Engineer: The target is restriction endonuclease subunit S from Campylobacter jejuni.

Target sequence: MKNFKDSGIEWLGEIPQHWEVVKIKFLAIFYTGDSIKDSEKHKYCFLNNSIPYISTKDIDINTNVIDYNNGMFIEKNDANFKRAYTNSILLCLEGANAGKKIAFLDKEVCFVNKLCCISSKTKKLNSKFLFYFLQSVFFKNVFIANIKGLIGGITTDQLGNFYMLFPPLKEQEQIANFLDEKCKKIDLLIEKTEKQIKLIKEYKTTLINQAVCGRINN

Starting minibinder: SDFDFSGFTKKQILFFIKNYLGFKFAIDLVSGDKEETADKFIDEYKDKFKDNPKAFESFKSLVYDIVEN

Predicted complex (target, then binder):
Amino acid sequence: MKNFKDSGIEWLGEIPQHWEVVKIKFLAIFYTGDSIKDSEKHKYCFLNNSIPYISTKDIDINTNVIDYNNGMFIEKNDANFKRAYTNSILLCLEGANAGKKIAFLDKEVCFVNKLCCISSKTKKLNSKFLFYFLQSVFFKNVFIANIKGLIGGITTDQLGNFYMLFPPLKEQEQIANFLDEKCKKIDLLIEKTEKQIKLIKEYKTTLINQAVCGRINN
Amino acid sequence: SDFDFSGFTKKQILFFIKNYLGFKFAIDLVSGDKEETADKFIDEYKDKFKDNPKAFESFKSLVYDIVEN
Repeated sequence: MKNFKDSGIEWLGEIPQHWEVVKIKFLAIFYTGDSIKDSEKHKYCFLNNSIPYISTKDIDINTNVIDYNNGMFIEKNDANFKRAYTNSILLCLEGANAGKKIAFLDKEVCFVNKLCCISSKTKKLNSKFLFYFLQSVFFKNVFIANIKGLIGGITTDQLGNFYMLFPPLKEQEQIANFLDEKCKKIDLLIEKTEKQIKLIKEYKTTLINQAVCGRINN
Repeated sequence: SDFDFSGFTKKQILFFIKNYLGFKFAIDLVSGDKEETADKFIDEYKDKFKDNPKAFESFKSLVYDIVEN
């Protein structure tokens, strides 16, 4: 098996010998979406039998959840707008959110040109494994190192030439399932913590109001 | 004692763990020992908490809880 030697080796550390390192372009397809002129946005509201149109604002940077109901929709048969399908990934490639906003699709969408649809082109690559790899420090370090000042991000040609880990499918599934479970647990803990902070702030406000109104307990 | 809303909170520690519980951590768990992997992860990021030992103890507790369950 060929050893991997360049700046990418250091970000890998030690990996199992039976794992491969492969350029993303050999395992996935990717393409950017389509812009809508501000003067034409009104044409894409309130369409029957329509496909959601996703922009960067519709992806939550912390939860990776998509708002599919943002009010912008494309007619089902509009050939001017590229489609992304279920089990594809949307990754922001340019602007302030380049490499930071990412989402996993559970339905068909159209999307803005700042987003890149990334899909597995082989059954040997698990889509959730790919989704988590694109969130890894391994990928993010390479992404940041390749940001161009002209677009504030990377091109699809650059993306395709990045390396990824390519273990056997069974191990991909084990890693993806582990990360699904643990990230869901962390998100629930964060939600509980946010509720606790809100209650403490409300209590603090009540104590201040009571002190101002002379309502302090002994 | 006073409430400190400006320091490290459980929420901030959980976001940190989520952002750095990465693909590498999952690889090490699949390939190795859970406890050893948790210890290595904690050791790798301990310097982020060097000025806040209370936050570091919370970080360690959360990492072990997440790995164990």

Analyst: All structures and binding effects here are computed, not measured, and may be mistaken.

Engineer: What does Gly22Leu do in the binder's first helix?

Analyst: Predicted affinity is much higher. The starting design has no reliable placement on the target, whereas Leu22 settles against the target's helical residues Phe178, Leu179 and Lys182. Leucine probably supplies a hydrophobic anchor that glycine cannot, and it may also steady the helix. This candidate becomes the reference.

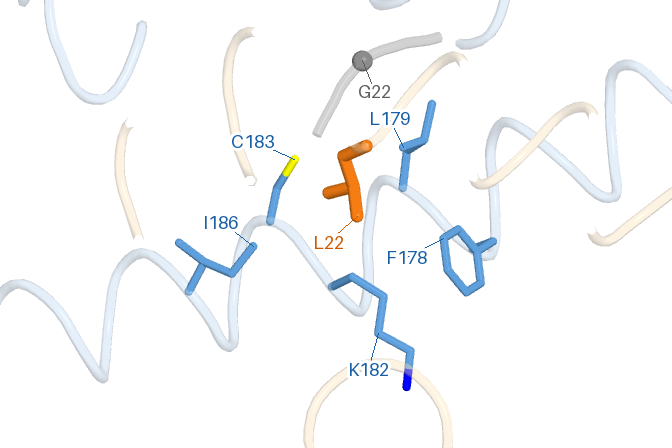
Gly22Leu beside target Phe178, Leu179 and Lys182, with the old residue in gray, the new one in orange and the target's residues in blue. Here and below, any dashes link polar atoms that lie close in one sampled model; only those that persist from model to model count as bonds in the text.

Engineer: And Ile66Gly, in the third helix?

Analyst: The modelled interaction gets much weaker. Ile66 rests on the target's Lys182 and Ile186, and its backbone hydrogen-bonds to Lys182. With glycine, the binder has no dependable position. Glycine could still make a backbone bond, so lost side-chain packing or a looser helix is the likelier cause.

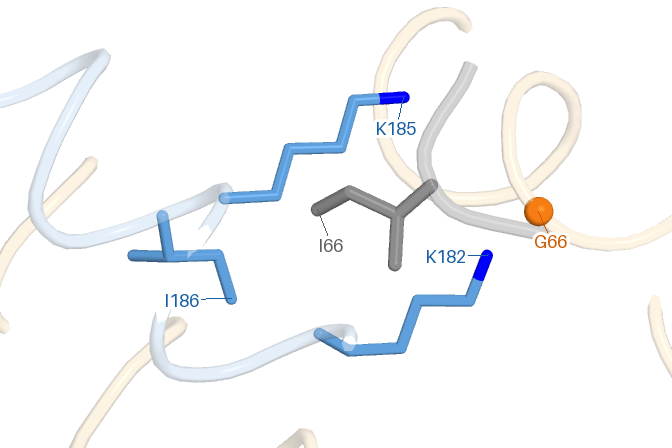
Ile66Gly laid onto the earlier design's pose, near target Lys182, Lys185 and Ile186.

Engineer: How does Leu22Phe compare with the reference?

Analyst: It is expected to reduce affinity greatly. Phe22 keeps leucine's partners on the target and also reaches Ile186, but the binder's Val30 loses touch with target Glu171. The rigid ring may nudge the helix out of its fit further along. Leu22 stays.

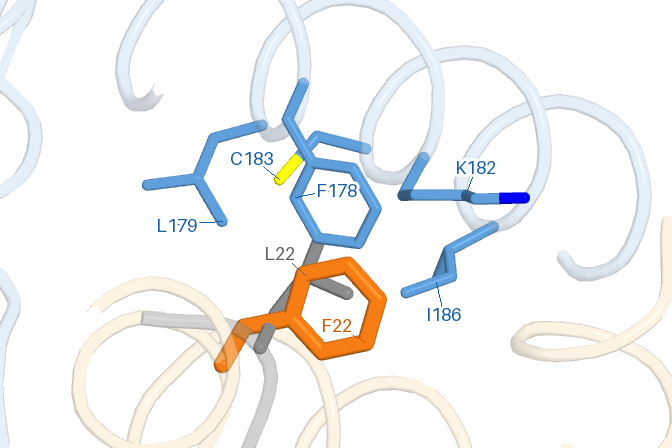
Leu22Phe with target Phe178, Leu179, Lys182 and Ile186.

Engineer: What about Lys18His/Ile27Met, both in the first helix?

Analyst: Predicted affinity is far lower, and the pair is not kept. In the reference, Lys18 forms a salt bridge with target Asp187, hydrogen-bonds to the backbone of Asn62 and lies against Cys183 and Ile186. Ile27 meets target Trp19 and Phe138. The candidate has no credible docking arrangement. Histidine is shorter than lysine and mostly uncharged, while methionine is more flexible than isoleucine, so either could be responsible.

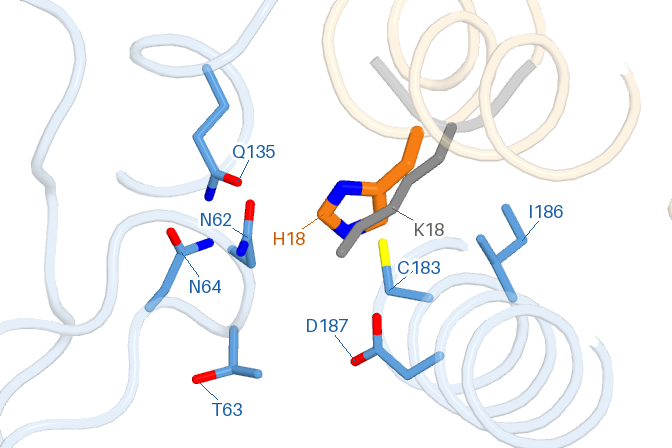
Lys18His with target Asn62, Cys183, Ile186 and Asp187.

Engineer: What happens with Leu22Ala?

Analyst: The modelled interaction gets substantially weaker. Where leucine sits firmly on target Phe178, Leu179 and Lys182, alanine only grazes Phe178, Leu179 and Cys183. Alanine suits helices well, which suggests that leucine's contribution goes beyond helix stability to filling this hydrophobic site.

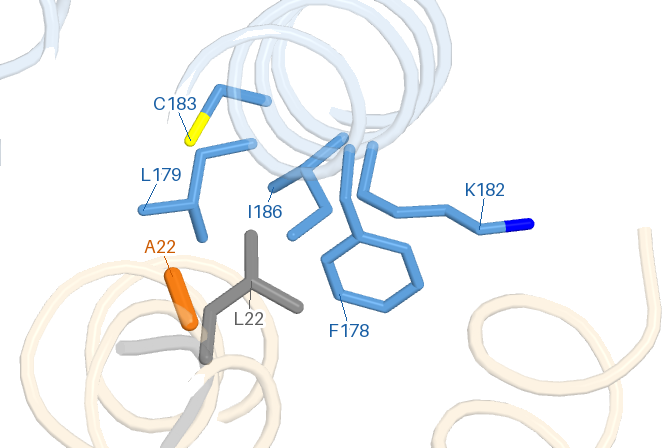
Leu22Ala with target Phe178, Leu179, Lys182 and Cys183.

Engineer: And the combination Phe5Leu/Leu22Ala?

Analyst: Predicted affinity is again much lower than the reference's. Phe5, early in the first helix, leans on target Ile200, but Leu5 finds no lasting partner. Ala22 just brushes Leu179, and the binder's Lys24 comes away from target Phe138. Since Leu22Ala is very costly alone, the effect of Phe5Leu remains unclear. Neither is carried forward.

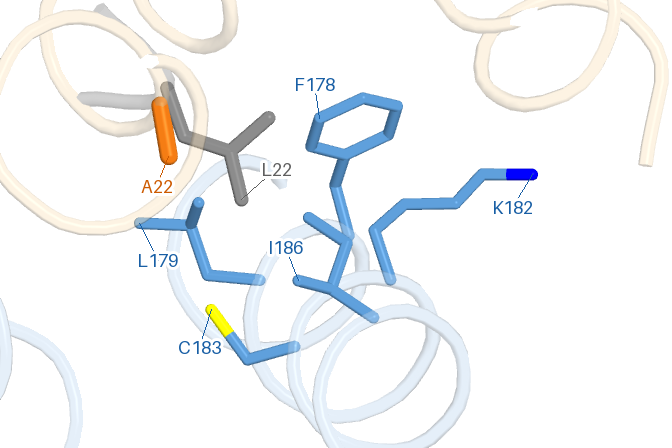
Leu22Ala in the double mutant, with target Phe178, Leu179 and Lys182.

Engineer: What does Ala26Leu do, one turn along from Leu22?

Analyst: It is expected to reduce affinity sharply. Ala26 nestles against the target's Ile175, Phe178 and Leu179, and with leucine there the binder cannot be placed with any certainty. The methyl group probably fills the available space already, so a larger side chain would hold the helices apart. Alanine stays.

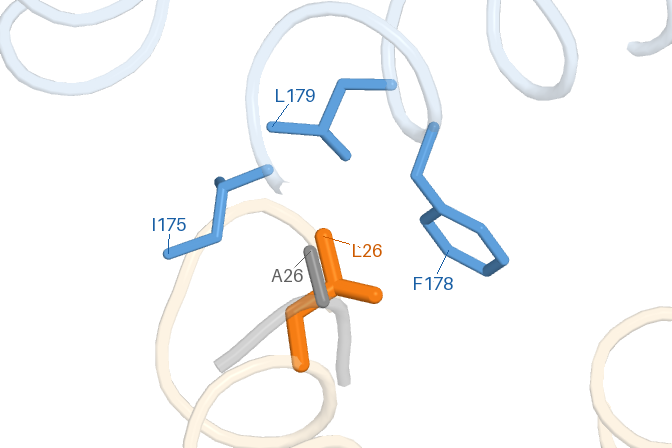
Ala26Leu with target Ile175, Phe178 and Leu179.

Engineer: How does Tyr20Glu fare?

Analyst: Predicted affinity is higher, and this candidate becomes the reference. Tyrosine and glutamate alike only skim target Val137 from the first helix, so the contacts do not explain the gain. Glutamate may suit a largely exposed helical position better, but that is conjecture.

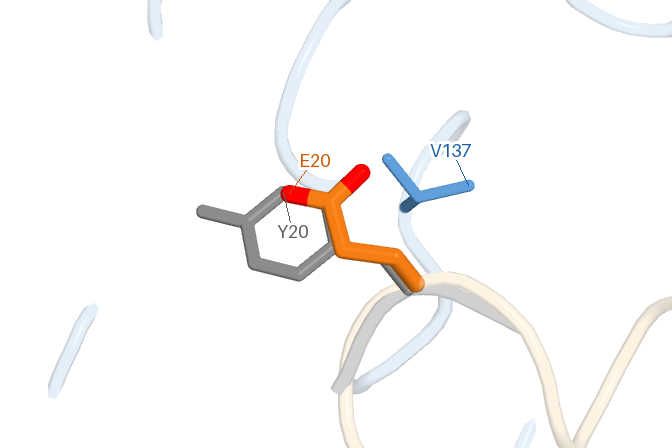
Tyr20Glu near target Val137.

Engineer: What about Leu14Arg, earlier in that helix?

Analyst: The modelled interaction gets far weaker. Leu14 covers a hydrophobic patch formed by target Ile186, Leu189 and Ile190, whereas arginine lies against Asn62 and Ile190, and the whole binder shifts. Its Lys11 loses a salt bridge to target Glu194, and its Phe15 trades Ile190 for Lys140. Binder Ile17 now meets Ile186 and binder Asn19 bonds to the backbone of Gln135, apparently without compensating. The patch seems poorly suited to a charge, and leucine is retained.

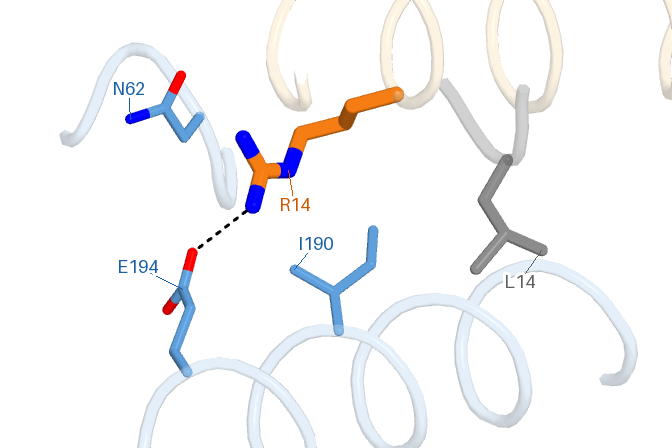
Leu14Arg with target Asn62, Ile190 and Glu194, the old binder laid onto the new pose.

Engineer: And Leu22Gln?

Analyst: Predicted affinity is much lower. Glutamine leaves target Phe178, Leu179 and Lys182, resting instead on Ser136 and hydrogen-bonding to the backbone of Gln135, Ser136 and Val137. The binder's Phe23 also loses Leu179. These polar bonds, which water could equally provide, seem a poor exchange for buried hydrophobic surface. Leu22 remains.

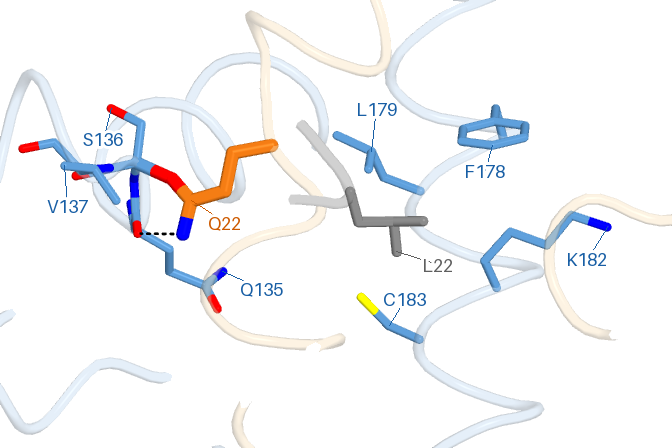
Leu22Gln with target Gln135, Ser136, Val137, Phe178, Leu179 and Lys182.

Engineer: What does Lys10Tyr do in the first helix?

Analyst: Predicted affinity is about the same. Lys10 has only a glancing contact with target Thr193, and tyrosine is similarly loose against Leu189 and Thr193. Elsewhere, binder Ile27 loses contact with target Pro16. Position 10 appears too peripheral for the ring to bury much surface, and the reference keeps lysine.

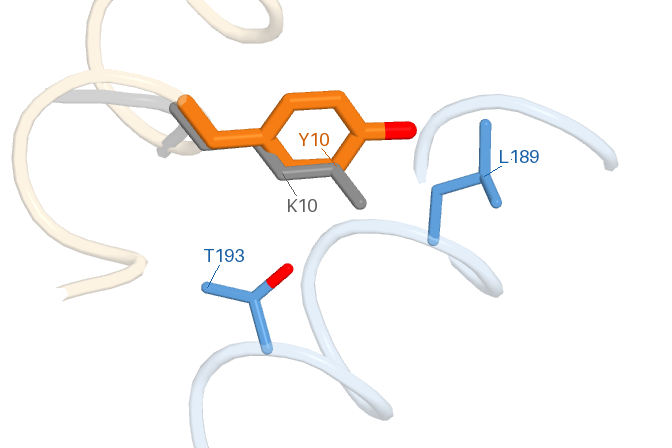
Lys10Tyr near target Leu189 and Thr193.

Engineer: How about Phe25Ile/Ser31Phe, toward the end of that helix?

Analyst: The pair is expected to enhance affinity, and it becomes the reference. Ile25 lies on target Phe178, as phenylalanine did. Ser31 scarcely reaches target Lys2 and Phe4, whereas Phe31 fits against Pro16, His18, Trp19 and Glu171. The binder's Leu22 also gains Ile186, and the backbone of its Asn69 hydrogen-bonds to Lys182. A ring among proline and aromatic side chains is a plausible source of the gain, but neither mutation appears alone, so the credit cannot be assigned.

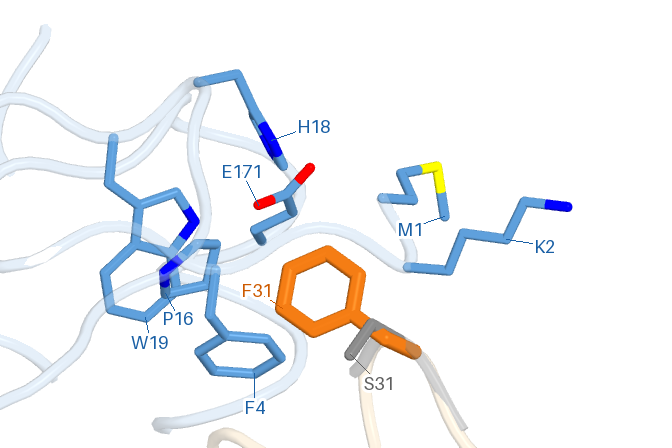
Ser31Phe with target Lys2, Phe4, Pro16, His18, Trp19 and Glu171.

Engineer: What comes of Phe15Lys/Lys54Glu?

Analyst: The modelled interaction is essentially unchanged. Phe15, in the first helix, sits against target Asn62 and Ile190, which lysine touches only lightly. Position 54, in the third helix, has no persistent target partner with either charge. The Phe15 packing may be dispensable, unless the mutations offset each other. Neither is adopted.

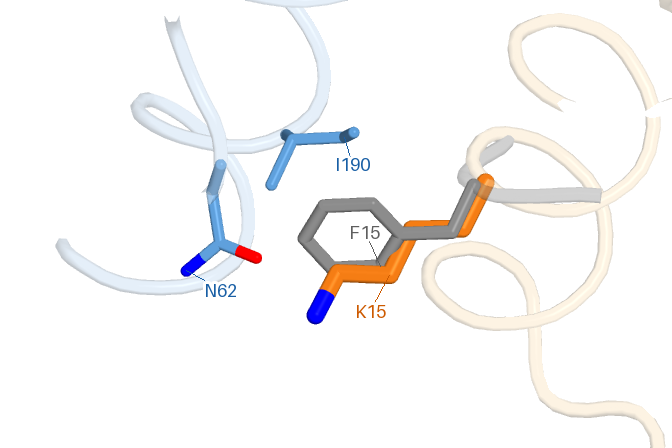
Phe15Lys with target Asn62 and Ile190.

Engineer: And Ile25Leu?

Analyst: Predicted affinity is far lower. Ile25 presses on target Phe178, but leucine makes no sustained contact with the target. Binder Leu22 also loses Phe178, and Val30 loses Glu171. The two side chains are isomers, so shape probably matters here. Both isoleucine and the earlier phenylalanine reach Phe178, while leucine seems unable to sit the same way. Ile25 stays.

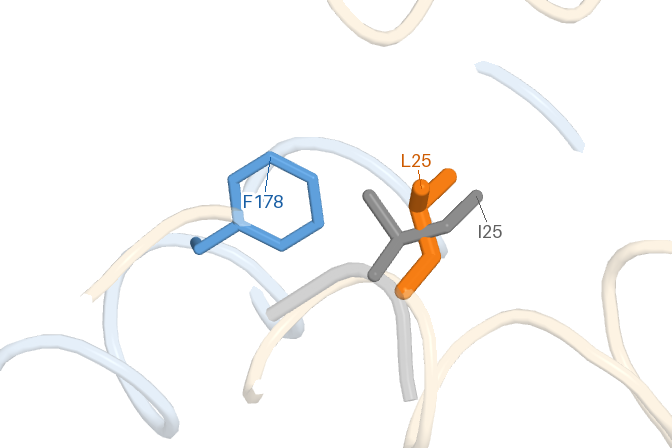
Ile25Leu beside target Phe178.

Engineer: What does Phe8His do, near the start of the first helix?

Analyst: It is expected to leave affinity much as it is. Phe8 contacts target Ile197 and Lys201, and histidine keeps only Ile197. This end of the interface apparently tolerates a smaller, more polar ring. The reference retains Phe8.

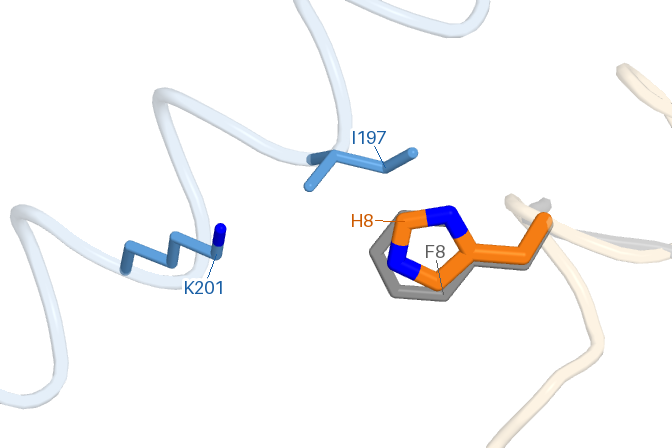
Phe8His with target Ile197 and Lys201.

Engineer: What about Ile27Phe?

Analyst: The modelled interaction gets much weaker. Ile27 fits among target Pro16, Trp19 and Phe138. Phenylalanine keeps Pro16 and Trp19 but loses Phe138, while binder Leu22 picks up Cys183. The larger, flat ring probably cannot seat itself as the compact isoleucine does, so Ile27 is kept.

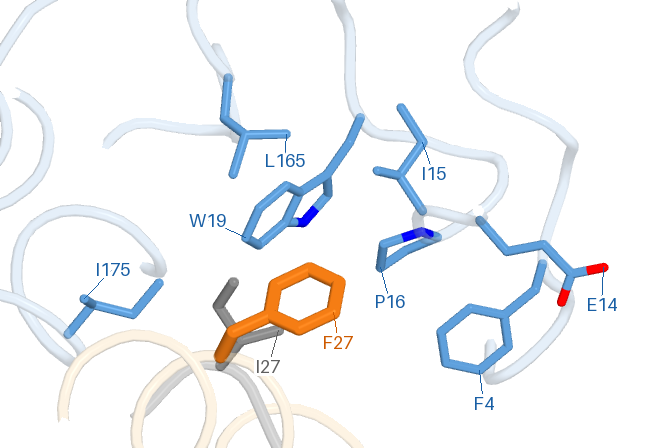
Ile27Phe with target Pro16, Trp19 and neighboring residues.

Engineer: Which design is best overall?

Analyst: The one carrying Tyr20Glu/Gly22Leu/Phe25Ile/Ser31Phe. Its predicted affinity is much higher than the starting design's, and its interface is modelled with confidence.

Final sequence: SDFDFSGFTKKQILFFIKNELLFKIAIDLVFGDKEETADKFIDEYKDKFKDNPKAFESFKSLVYDIVEN

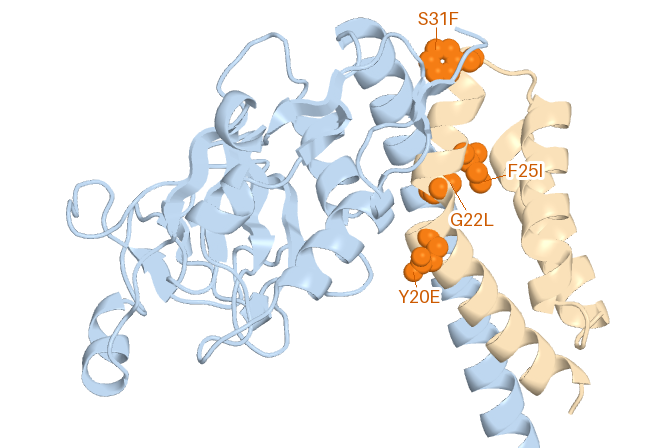
The final complex, with the target in pale blue, the binder in pale orange and side chains that differ from the start as orange spheres.

Engineer: So what does this target want from a binder?

Analyst: The predictions favor a helix laid along the target's helical surface from Glu171 to Lys201, with closely fitted hydrophobic side chains. At the center, binder position 22 favors leucine against target Phe178, Leu179 and Lys182. Around it, the preferred residues are isoleucine at 25, a small alanine at 26 and leucine at 14, which covers Ile186, Leu189 and Ile190.

Binder Phe23, never varied, occupies an aromatic cluster that includes target Phe129, Tyr132, Phe133 and Phe138. Ile27 and Phe31 extend the interface to Pro16 and Trp19, though the support for Phe31 comes from a paired mutation. From the third helix, Ile66 adds packing on Lys182 and Ile186.

The best design also pairs charges, with binder Lys11, Lys18 and Asp65 meeting target Glu194, Asp187 and Lys185, respectively, although none is changed in isolation. Glutamate is favored over tyrosine at 20, and positions 8, 10, 15 and 54 look tolerant of the substitutions tried.

The predictions argue against arginine at 14, a tiny, polar or aromatic residue at 22, leucine at 25, extra bulk at 26 or 27, and glycine at 66. Across the core, they favor the side chain whose shape fits, since added hydrophobic bulk can lower predicted affinity as sharply as removing it.